# Substitutions in a minibinder against an ESAT-6-like protein

The target is an ESAT-6-like protein from Nocardioidaceae.

Target sequence: MSDNSLIVKEASIDDLETTLRTAAEDLRTFFTDLMDEVDRITAGWSAETGSKQAADRAARRMIDASGRAASVLETMATAVHNYGEEAHDIEVKNVAIVG

Starting binder sequence: MSEYLKKVLEAKNISPDEMGQIFLDRAEKMLKENKDLDDPDVKELLREIEEARKSEDAFSKAVLIFLGVAMELSEDEKIDMFLGIYADLMSAN

The predicted pose of the binder on its target:
């Protein structure tokens, strides 16, 4: 396997990690804004109706669930990072052994 | 409509109604994949999805239906739904 192939793999791993962390941030923003849309859609509803109360419960659960979904992406990004660190460490050890 | 959602519409060159259809598609997929289609509550949600597709204000109805479907899902299914809708929107157009 050529050194250029390993270098390309490390750059691709960094790009994947960045993509996952960016997606996690985007997902949090997306659902925050979606909650704002729910607020706008339901703004004229009576606060004591079953429909308004259900929408409010759903909105609270939506924010909580979006946090867990973003955490899945962040966990994947961390795993990708750790894989990239191990691949780099192997490369450095191989180069350091000149026989 | 909020700032981030407007940016998505512009970046993907889709209308609010098209975004609404994407929400409804994901909600329908989650029900068909994860729920008992003989359940009367599931049948009612599927009917509401089809009515919303025809609605003049499909986006507003789609958002509310999407939340309603999410409340019928387990925690893992909710996570899948939310990751799925994000991916659906990023792959639009």
């Amino acid at each position: 396997m050529s050194d250029n192939s390993l270098i390309v793999k490390e750059a691709s791993i960094d790009d994947l990690e960045t993509t996952l962390r960016t997606a996690a941030e985007d997902l949090r923003t997306f659902f925050t804004d979606l909650m704002d849309e729910v607020d706008r859609i339901t703004a004229g509803w009576s606060a004591e109706t079953g429909s308004k109360q259900a929408a409010d419960r759903a909105a609270r659960r939506m924010i909580d669930a979006s946090g867990r979904a973003a955490s899945v992406l962040e966990t994947m990004a961390t795993a990708v990072h750790n894989y990239g660190e191990e691949a780099h460490d192997i490369e450095v050890k191989n180069v350091a052994i000149v026989g | 409509m909020s700032e981030y959602l407007k940016k998505v519409l512009e970046a993907k060159n889709i209308s609010p109604d098209e975004m609404g259809q994407i929400f409804l598609d994901r909600a329908e997929k989650m029900l068909k994949e994860n729920k008992d289609l003989d359940d009367p509550d599931v049948k009612e949600l599927l009917r509401e999805i089809e009515e919303a597709r025809k609605s003049e204000d499909a986006f507003s109805k789609a958002v509310l239906i999407f939340l309603g479907v999410a409340m019928e899902l387990s925690e893992d299914e909710k996570i899948d739904m939310f990751l799925g809708i994000y991916a659906d929107l990023m792959s639009a157009n």

All structures and binding outcomes here come from computation, and none has been measured.

## 1. F59S

With the starting binder as the working design, what does F59S do in its helix 4?

Prediction: The variant ranks far worse and cannot be placed reliably on the target. Binder F59 only grazes target E37, which hardly explains the drop; its ring may support the binder's own fold.

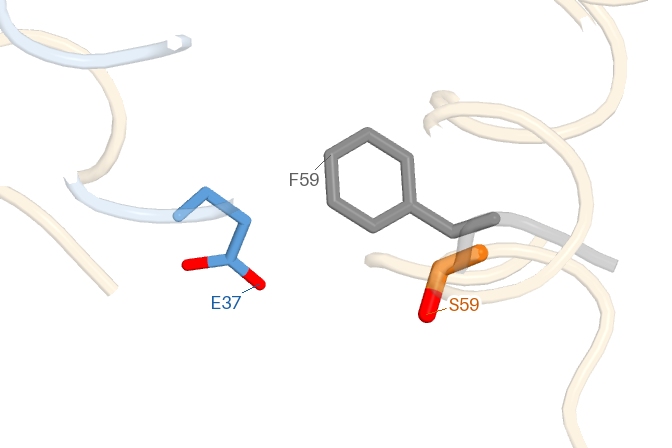
F59S near target E37, with the old side chain gray, the new one orange and target residues blue. Throughout, dashed lines are the polar contacts of just the one model drawn; some don't hold up in repeat predictions, and the text doesn't count them.

## 2. K78L

How does K78L, in binder helix 5, compare with the working design?

Prediction: It ranks about the same and is not kept. Leucine retains lysine's contact with target A65 and adds target R61, but binder M71 loses R61, so the changes may offset each other.

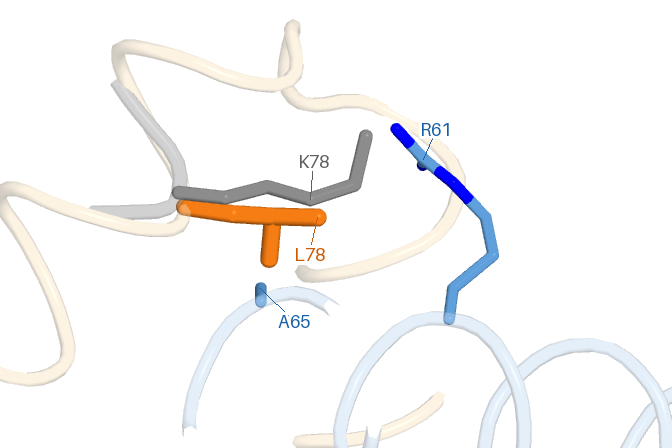
K78L beside target R61 and A65.

## 3. S60Y + V63W

What happens when S60Y + V63W brings aromatic rings into binder helix 4?

Prediction: Binding is predicted to be far worse, with no dependable pose. Binder S60 and V63 both lie against target I41, and V63 also meets target L34. The rings may crowd this patch, though neither is tested alone.

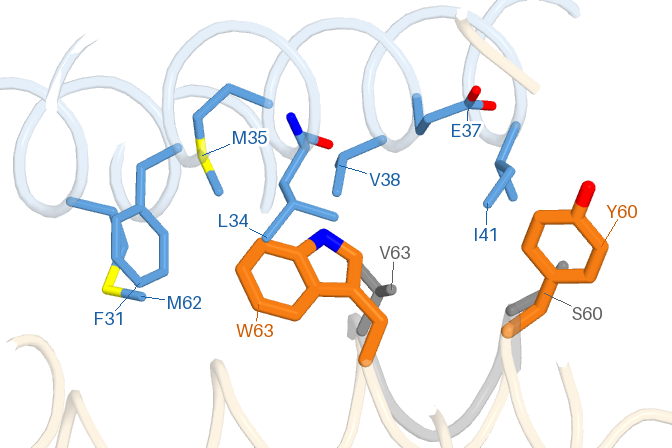
S60Y + V63W among target F31, L34, M35, E37, V38, I41 and M62.

## 4. L5Y + V63I

L5Y + V63I enlarges side chains in binder helices 1 and 4. How does it fare?

Prediction: It is inferior by the score, and its placement is uncertain. In the working design, L5 touches target F30 and E37, and V63 touches target L34 and I41. One or both sites may have little room to spare.

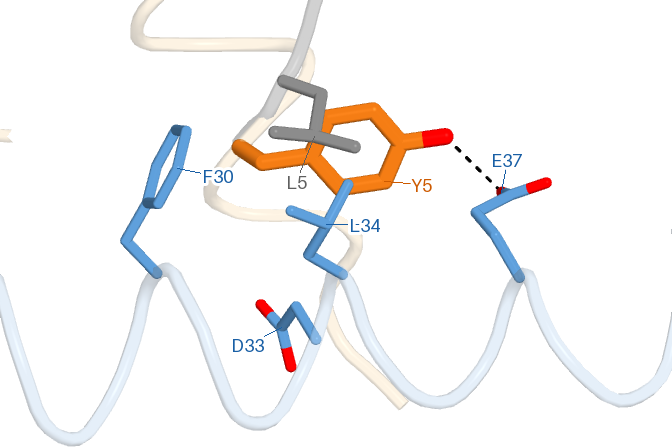
L5Y with target F30, D33, L34 and E37.

## 5. F23Y + L67E

Where does F23Y + L67E, in binder helices 2 and 4, rank?

Prediction: It ranks far worse, and no convincing complex emerges. Binder F23 rests on target F30 and L34, and binder L67 on target V38, A58 and M62. Burying a hydroxyl or a charge against these nonpolar residues is probably costly, but the two effects cannot be separated.

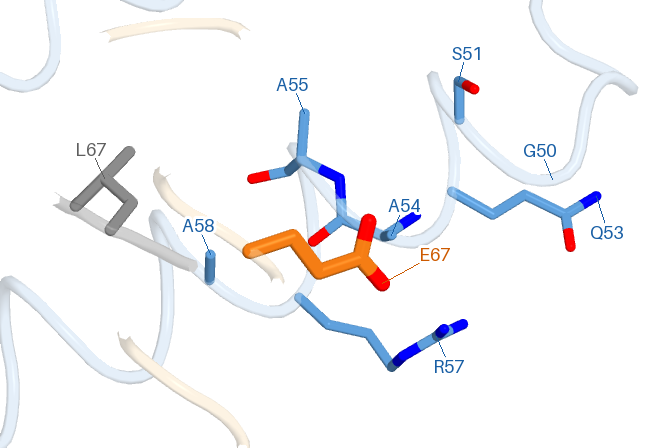
L67E, laid onto the earlier design's pose, near target A54, A55, R57 and A58.

## 6. Y4D + Y86S

What follows when Y4D + Y86S replaces tyrosines in binder helices 1 and 5?

Prediction: The variant is predicted to bind far worse, and its pose is unresolved. Binder Y4 covers target T29, F30 and D33, while binder Y86 lies along target A23, D26 and L27 and hydrogen-bonds to D26. Short polar replacements presumably leave much of this surface bare.

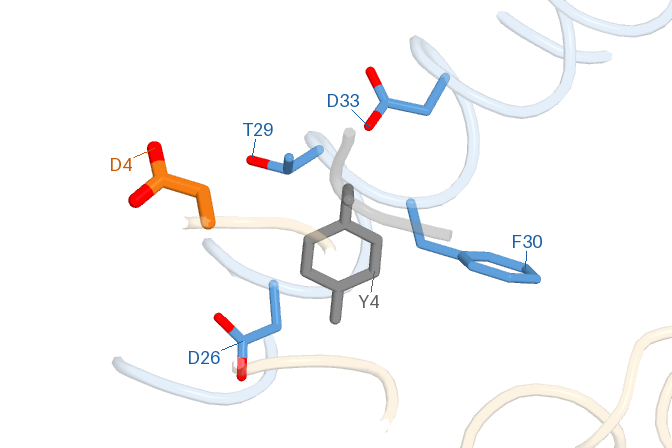
Y4D, laid onto the earlier design's pose, with target D26, T29, F30 and D33.

## 7. S60E + K78L

How does the binder respond to S60E + K78L, in helices 4 and 5?

Prediction: The pair ranks better, and both substitutions enter the working design. Binder E60 touches target I41 as serine did, and binder L78 again adds target R61 to A65. Since K78L alone is neutral, the gain seems to need S60E, whose longer side chain may cover I41 more fully.

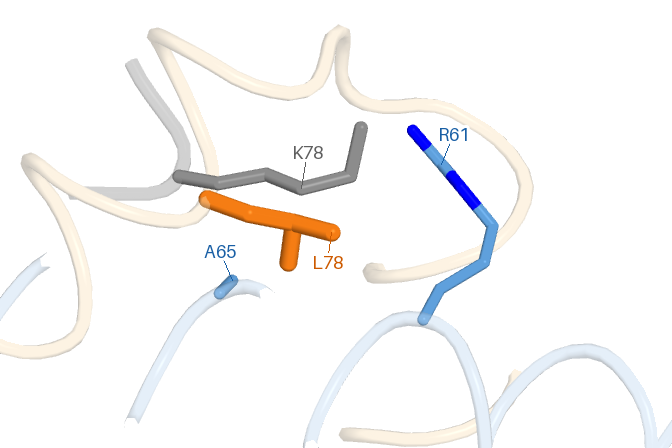
K78L next to target R61 and A65.

## 8. F82I

F82I exchanges a ring for a branched side chain in binder helix 5. What is the effect?

Prediction: This variant is far superior by the score and becomes the working design. Isoleucine keeps the ring's contacts with target F31, A65 and S66 but gives up M62. Binder L78 picks up that methionine, and binder L67 reaches target M35. The smaller residue may let the helices settle together more comfortably.

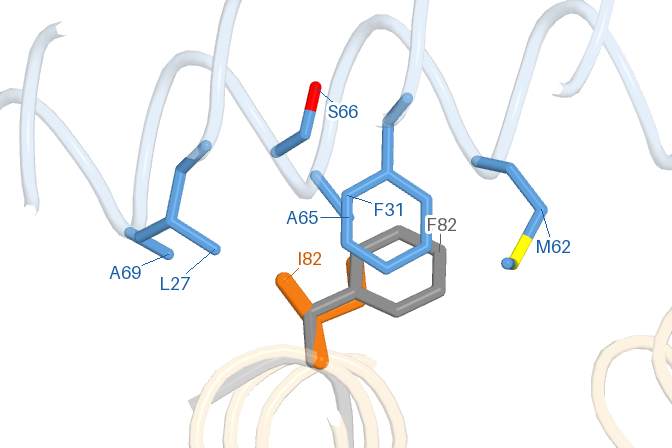
F82I among target L27, F31, M62, A65, S66 and A69.

## 9. F66V

What does F66V do in binder helix 4?

Prediction: It is predicted to bind better and is carried forward. Both side chains touch target M62, and the gains appear elsewhere: binder M19, L67 and I82 reach target F30, A59 and L27, respectively. Removing bulk plausibly allows a closer fit.

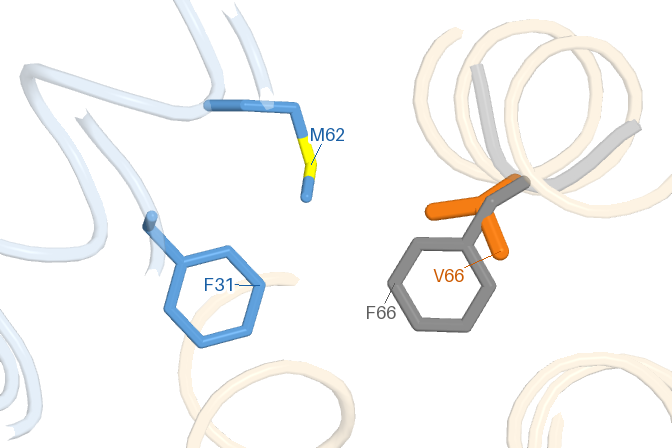
F66V with target F31 and M62.

## 10. M19F

How does M19F, in binder helix 2, affect the ranking?

Prediction: The variant ranks worse, so M19 stays. Phenylalanine meets target F30 just as methionine does, but binder I82 loses target L27. The rigid ring may hold the surfaces apart.

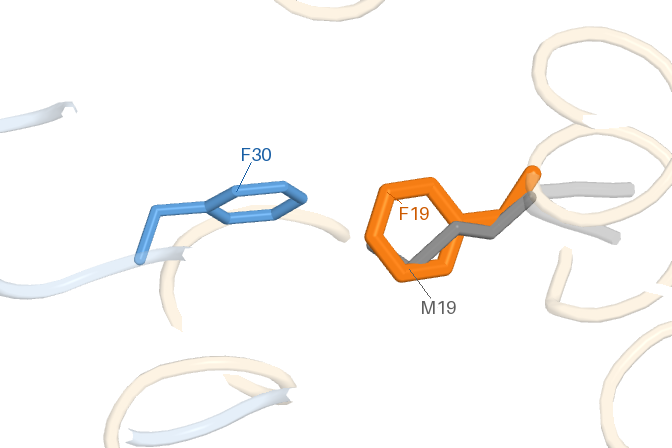
M19F beside target F30.

## 11. L73K

L73K places a charge in the loop after binder helix 4. What results?

Prediction: Worse binding is predicted, and L73 is retained. The backbone hydrogen bond to target R61 survives, but binder V66 loses target M62 and binder I82 loses target L27. The effect looks indirect, perhaps through the loop's positioning of the adjoining helices.

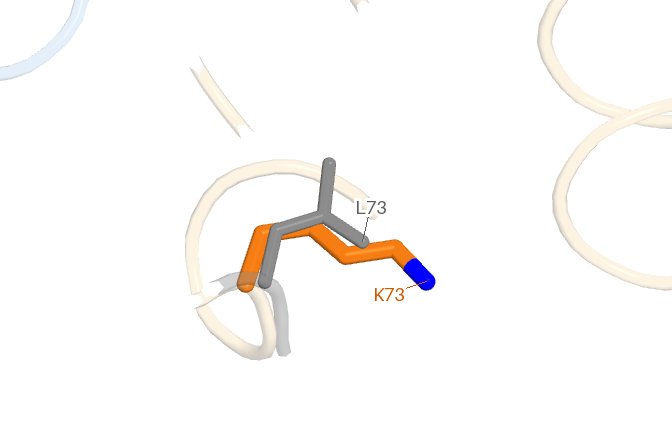
L73K, with no target residue near enough to draw.

## 12. L89V

What comes of shortening a side chain in binder helix 5 with L89V?

Prediction: The substitution ranks better and joins the working design. Valine maintains the contact with target F30, which binder Y86 now also reaches, possibly because it has more room. The gain comes although binder S2 and L5 lose target E37 and binder V66 loses target M62.

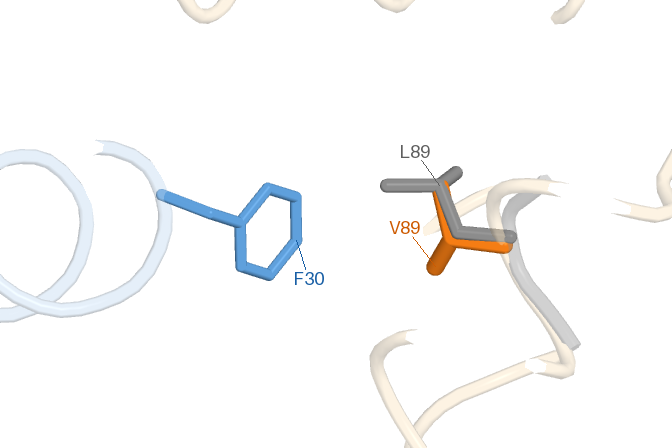
L89V against target F30.

## 13. M1N

How does M1N, at the binder's N-terminus, compare?

Prediction: It is about level by the score and is not adopted. Packing against target E37 gives way to a backbone hydrogen bond with target D36, while binder S2 switches its hydrogen bond from target D33 to E37. The terminus seems to have several comparable arrangements.

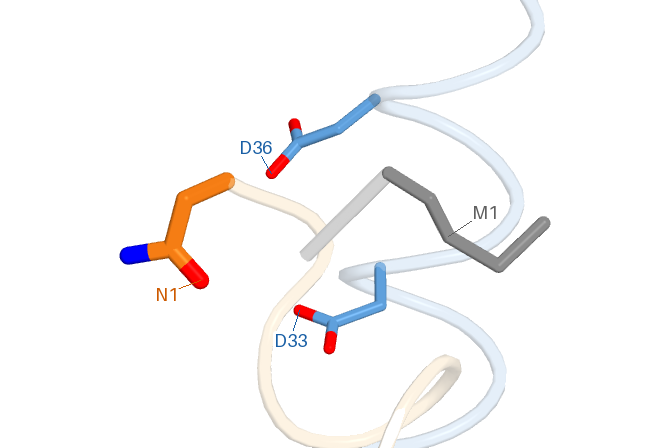
M1N near target D33 and D36, with the old binder laid onto the new pose.

## 14. M1K

What if the same binder position takes a positive charge, through M1K?

Prediction: The ranking is essentially unchanged, and M1 stays. Lysine loses the contact with target E37 and finds no lasting partner, suggesting that this side chain contributes little.

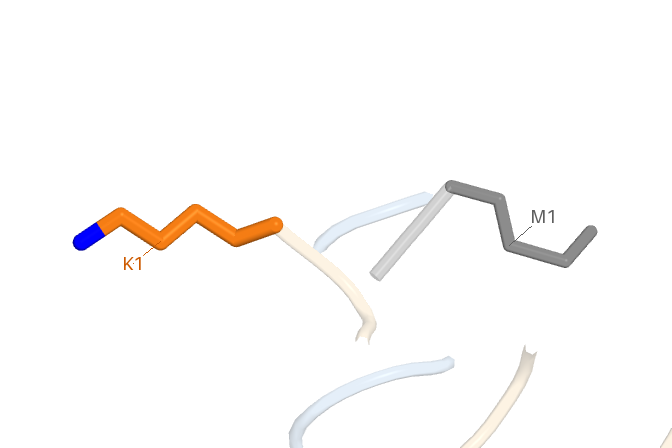
M1K, with the old binder laid onto the new pose and no target residue close enough to show.

## 15. S2A

S2A removes a hydroxyl from the binder's opening loop. How does it fare?

Prediction: It is predicted to bind about equally well, so S2 remains. Alanine loses serine's hydrogen bond to target D33 but still touches that residue, and its backbone bonds to target E37, which may compensate.

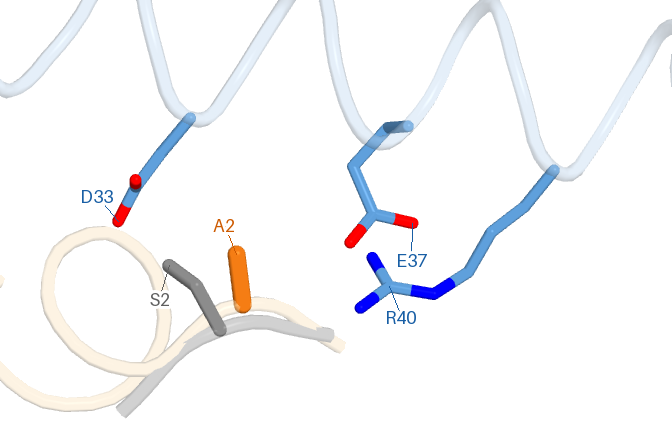
S2A with target D33, E37 and R40.

## 16. E60R

What does the charge reversal E60R do in binder helix 4?

Prediction: It ranks about the same, and E60 is kept. In the working design, E60 now forms a salt bridge with target R40 and lies against target I41. Arginine preserves only the I41 contact, suggesting that length matters more here than charge.

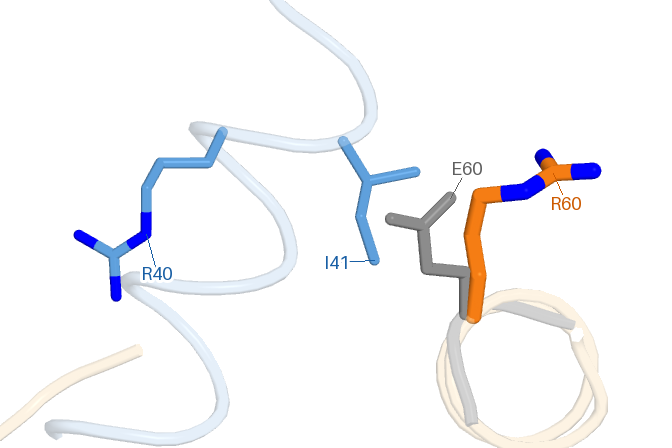
E60R beside target R40 and I41.

## 17. I82F

How does I82F, restoring the ring in binder helix 5, perform in the present background?

Prediction: It is far inferior by the score, so I82 stays. Phenylalanine still touches target F31, M62, A65 and S66 but lacks isoleucine's contacts with L27 and A69. Binder F59 also loses target L34 and E37, consistent with the ring disturbing the wider fit.

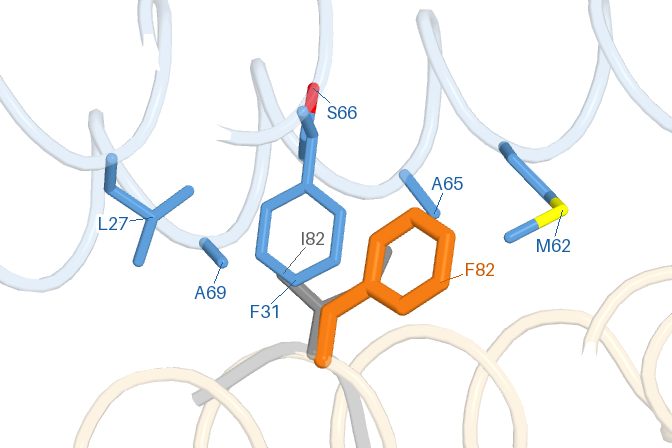
I82F among target L27, F31, M62, A65, S66 and A69.

## 18. L5S + F59P

What is the outcome of L5S + F59P, in binder helices 1 and 4?

Prediction: The pair ranks far worse and is dropped. Serine keeps leucine's contact with target F30 but loses D33, and proline gives up the ring's contacts with target L34 and E37. Proline may also distort its helix, though either substitution could be responsible.

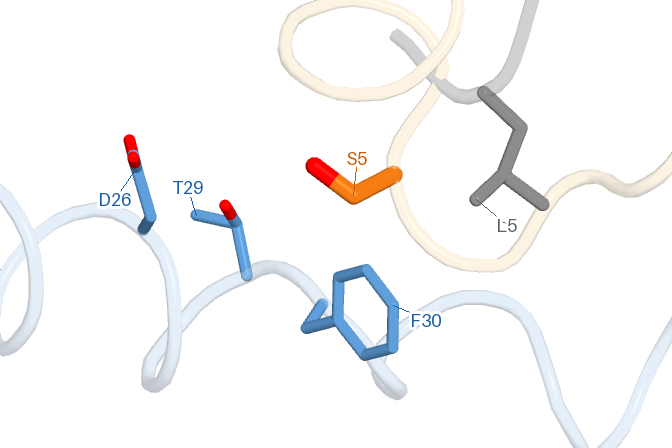
L5S near target D26, T29 and F30, with the old binder laid onto the new pose.

## What this target wants from a binder

The best design is variant 12, which carries S60E + F66V + K78L + F82I + L89V. It ranks far better than the start, and its interface is predicted with confidence.

Final binder sequence: MSEYLKKVLEAKNISPDEMGQIFLDRAEKMLKENKDLDDPDVKELLREIEEARKSEDAFEKAVLIVLGVAMELSEDELIDMILGIYADVMSAN

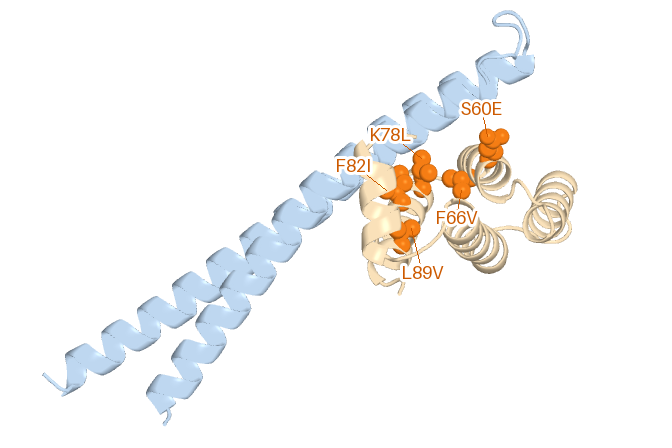
The final complex, with the target pale blue, the binder pale orange and side chains that differ from the start as orange spheres.

The predictions favor a largely nonpolar face against the target's helices. Binder Y4, L5, F23 and Y86 gather around target F30, binder F59 meets target L34 and E37, and binder V63 and L67 cover target I41 and V38, respectively. Except for F59, the evidence for keeping these residues comes from paired substitutions.

Compact branched side chains are favored at binder positions 66, 89 and especially 82, where isoleucine fits among target L27, F31, M62 and A65. At binder position 60, a long side chain of either charge serves beside target I41, while binder positions 1, 2 and 78 tolerate the substitutions tried.

The predictions argue against phenylalanine at binder positions 19, 66 and 82, serine at 59 and lysine at 73. Less directly, they also disfavor extra bulk around binder V63, proline in helix 4, and polar or charged replacements within the nonpolar face.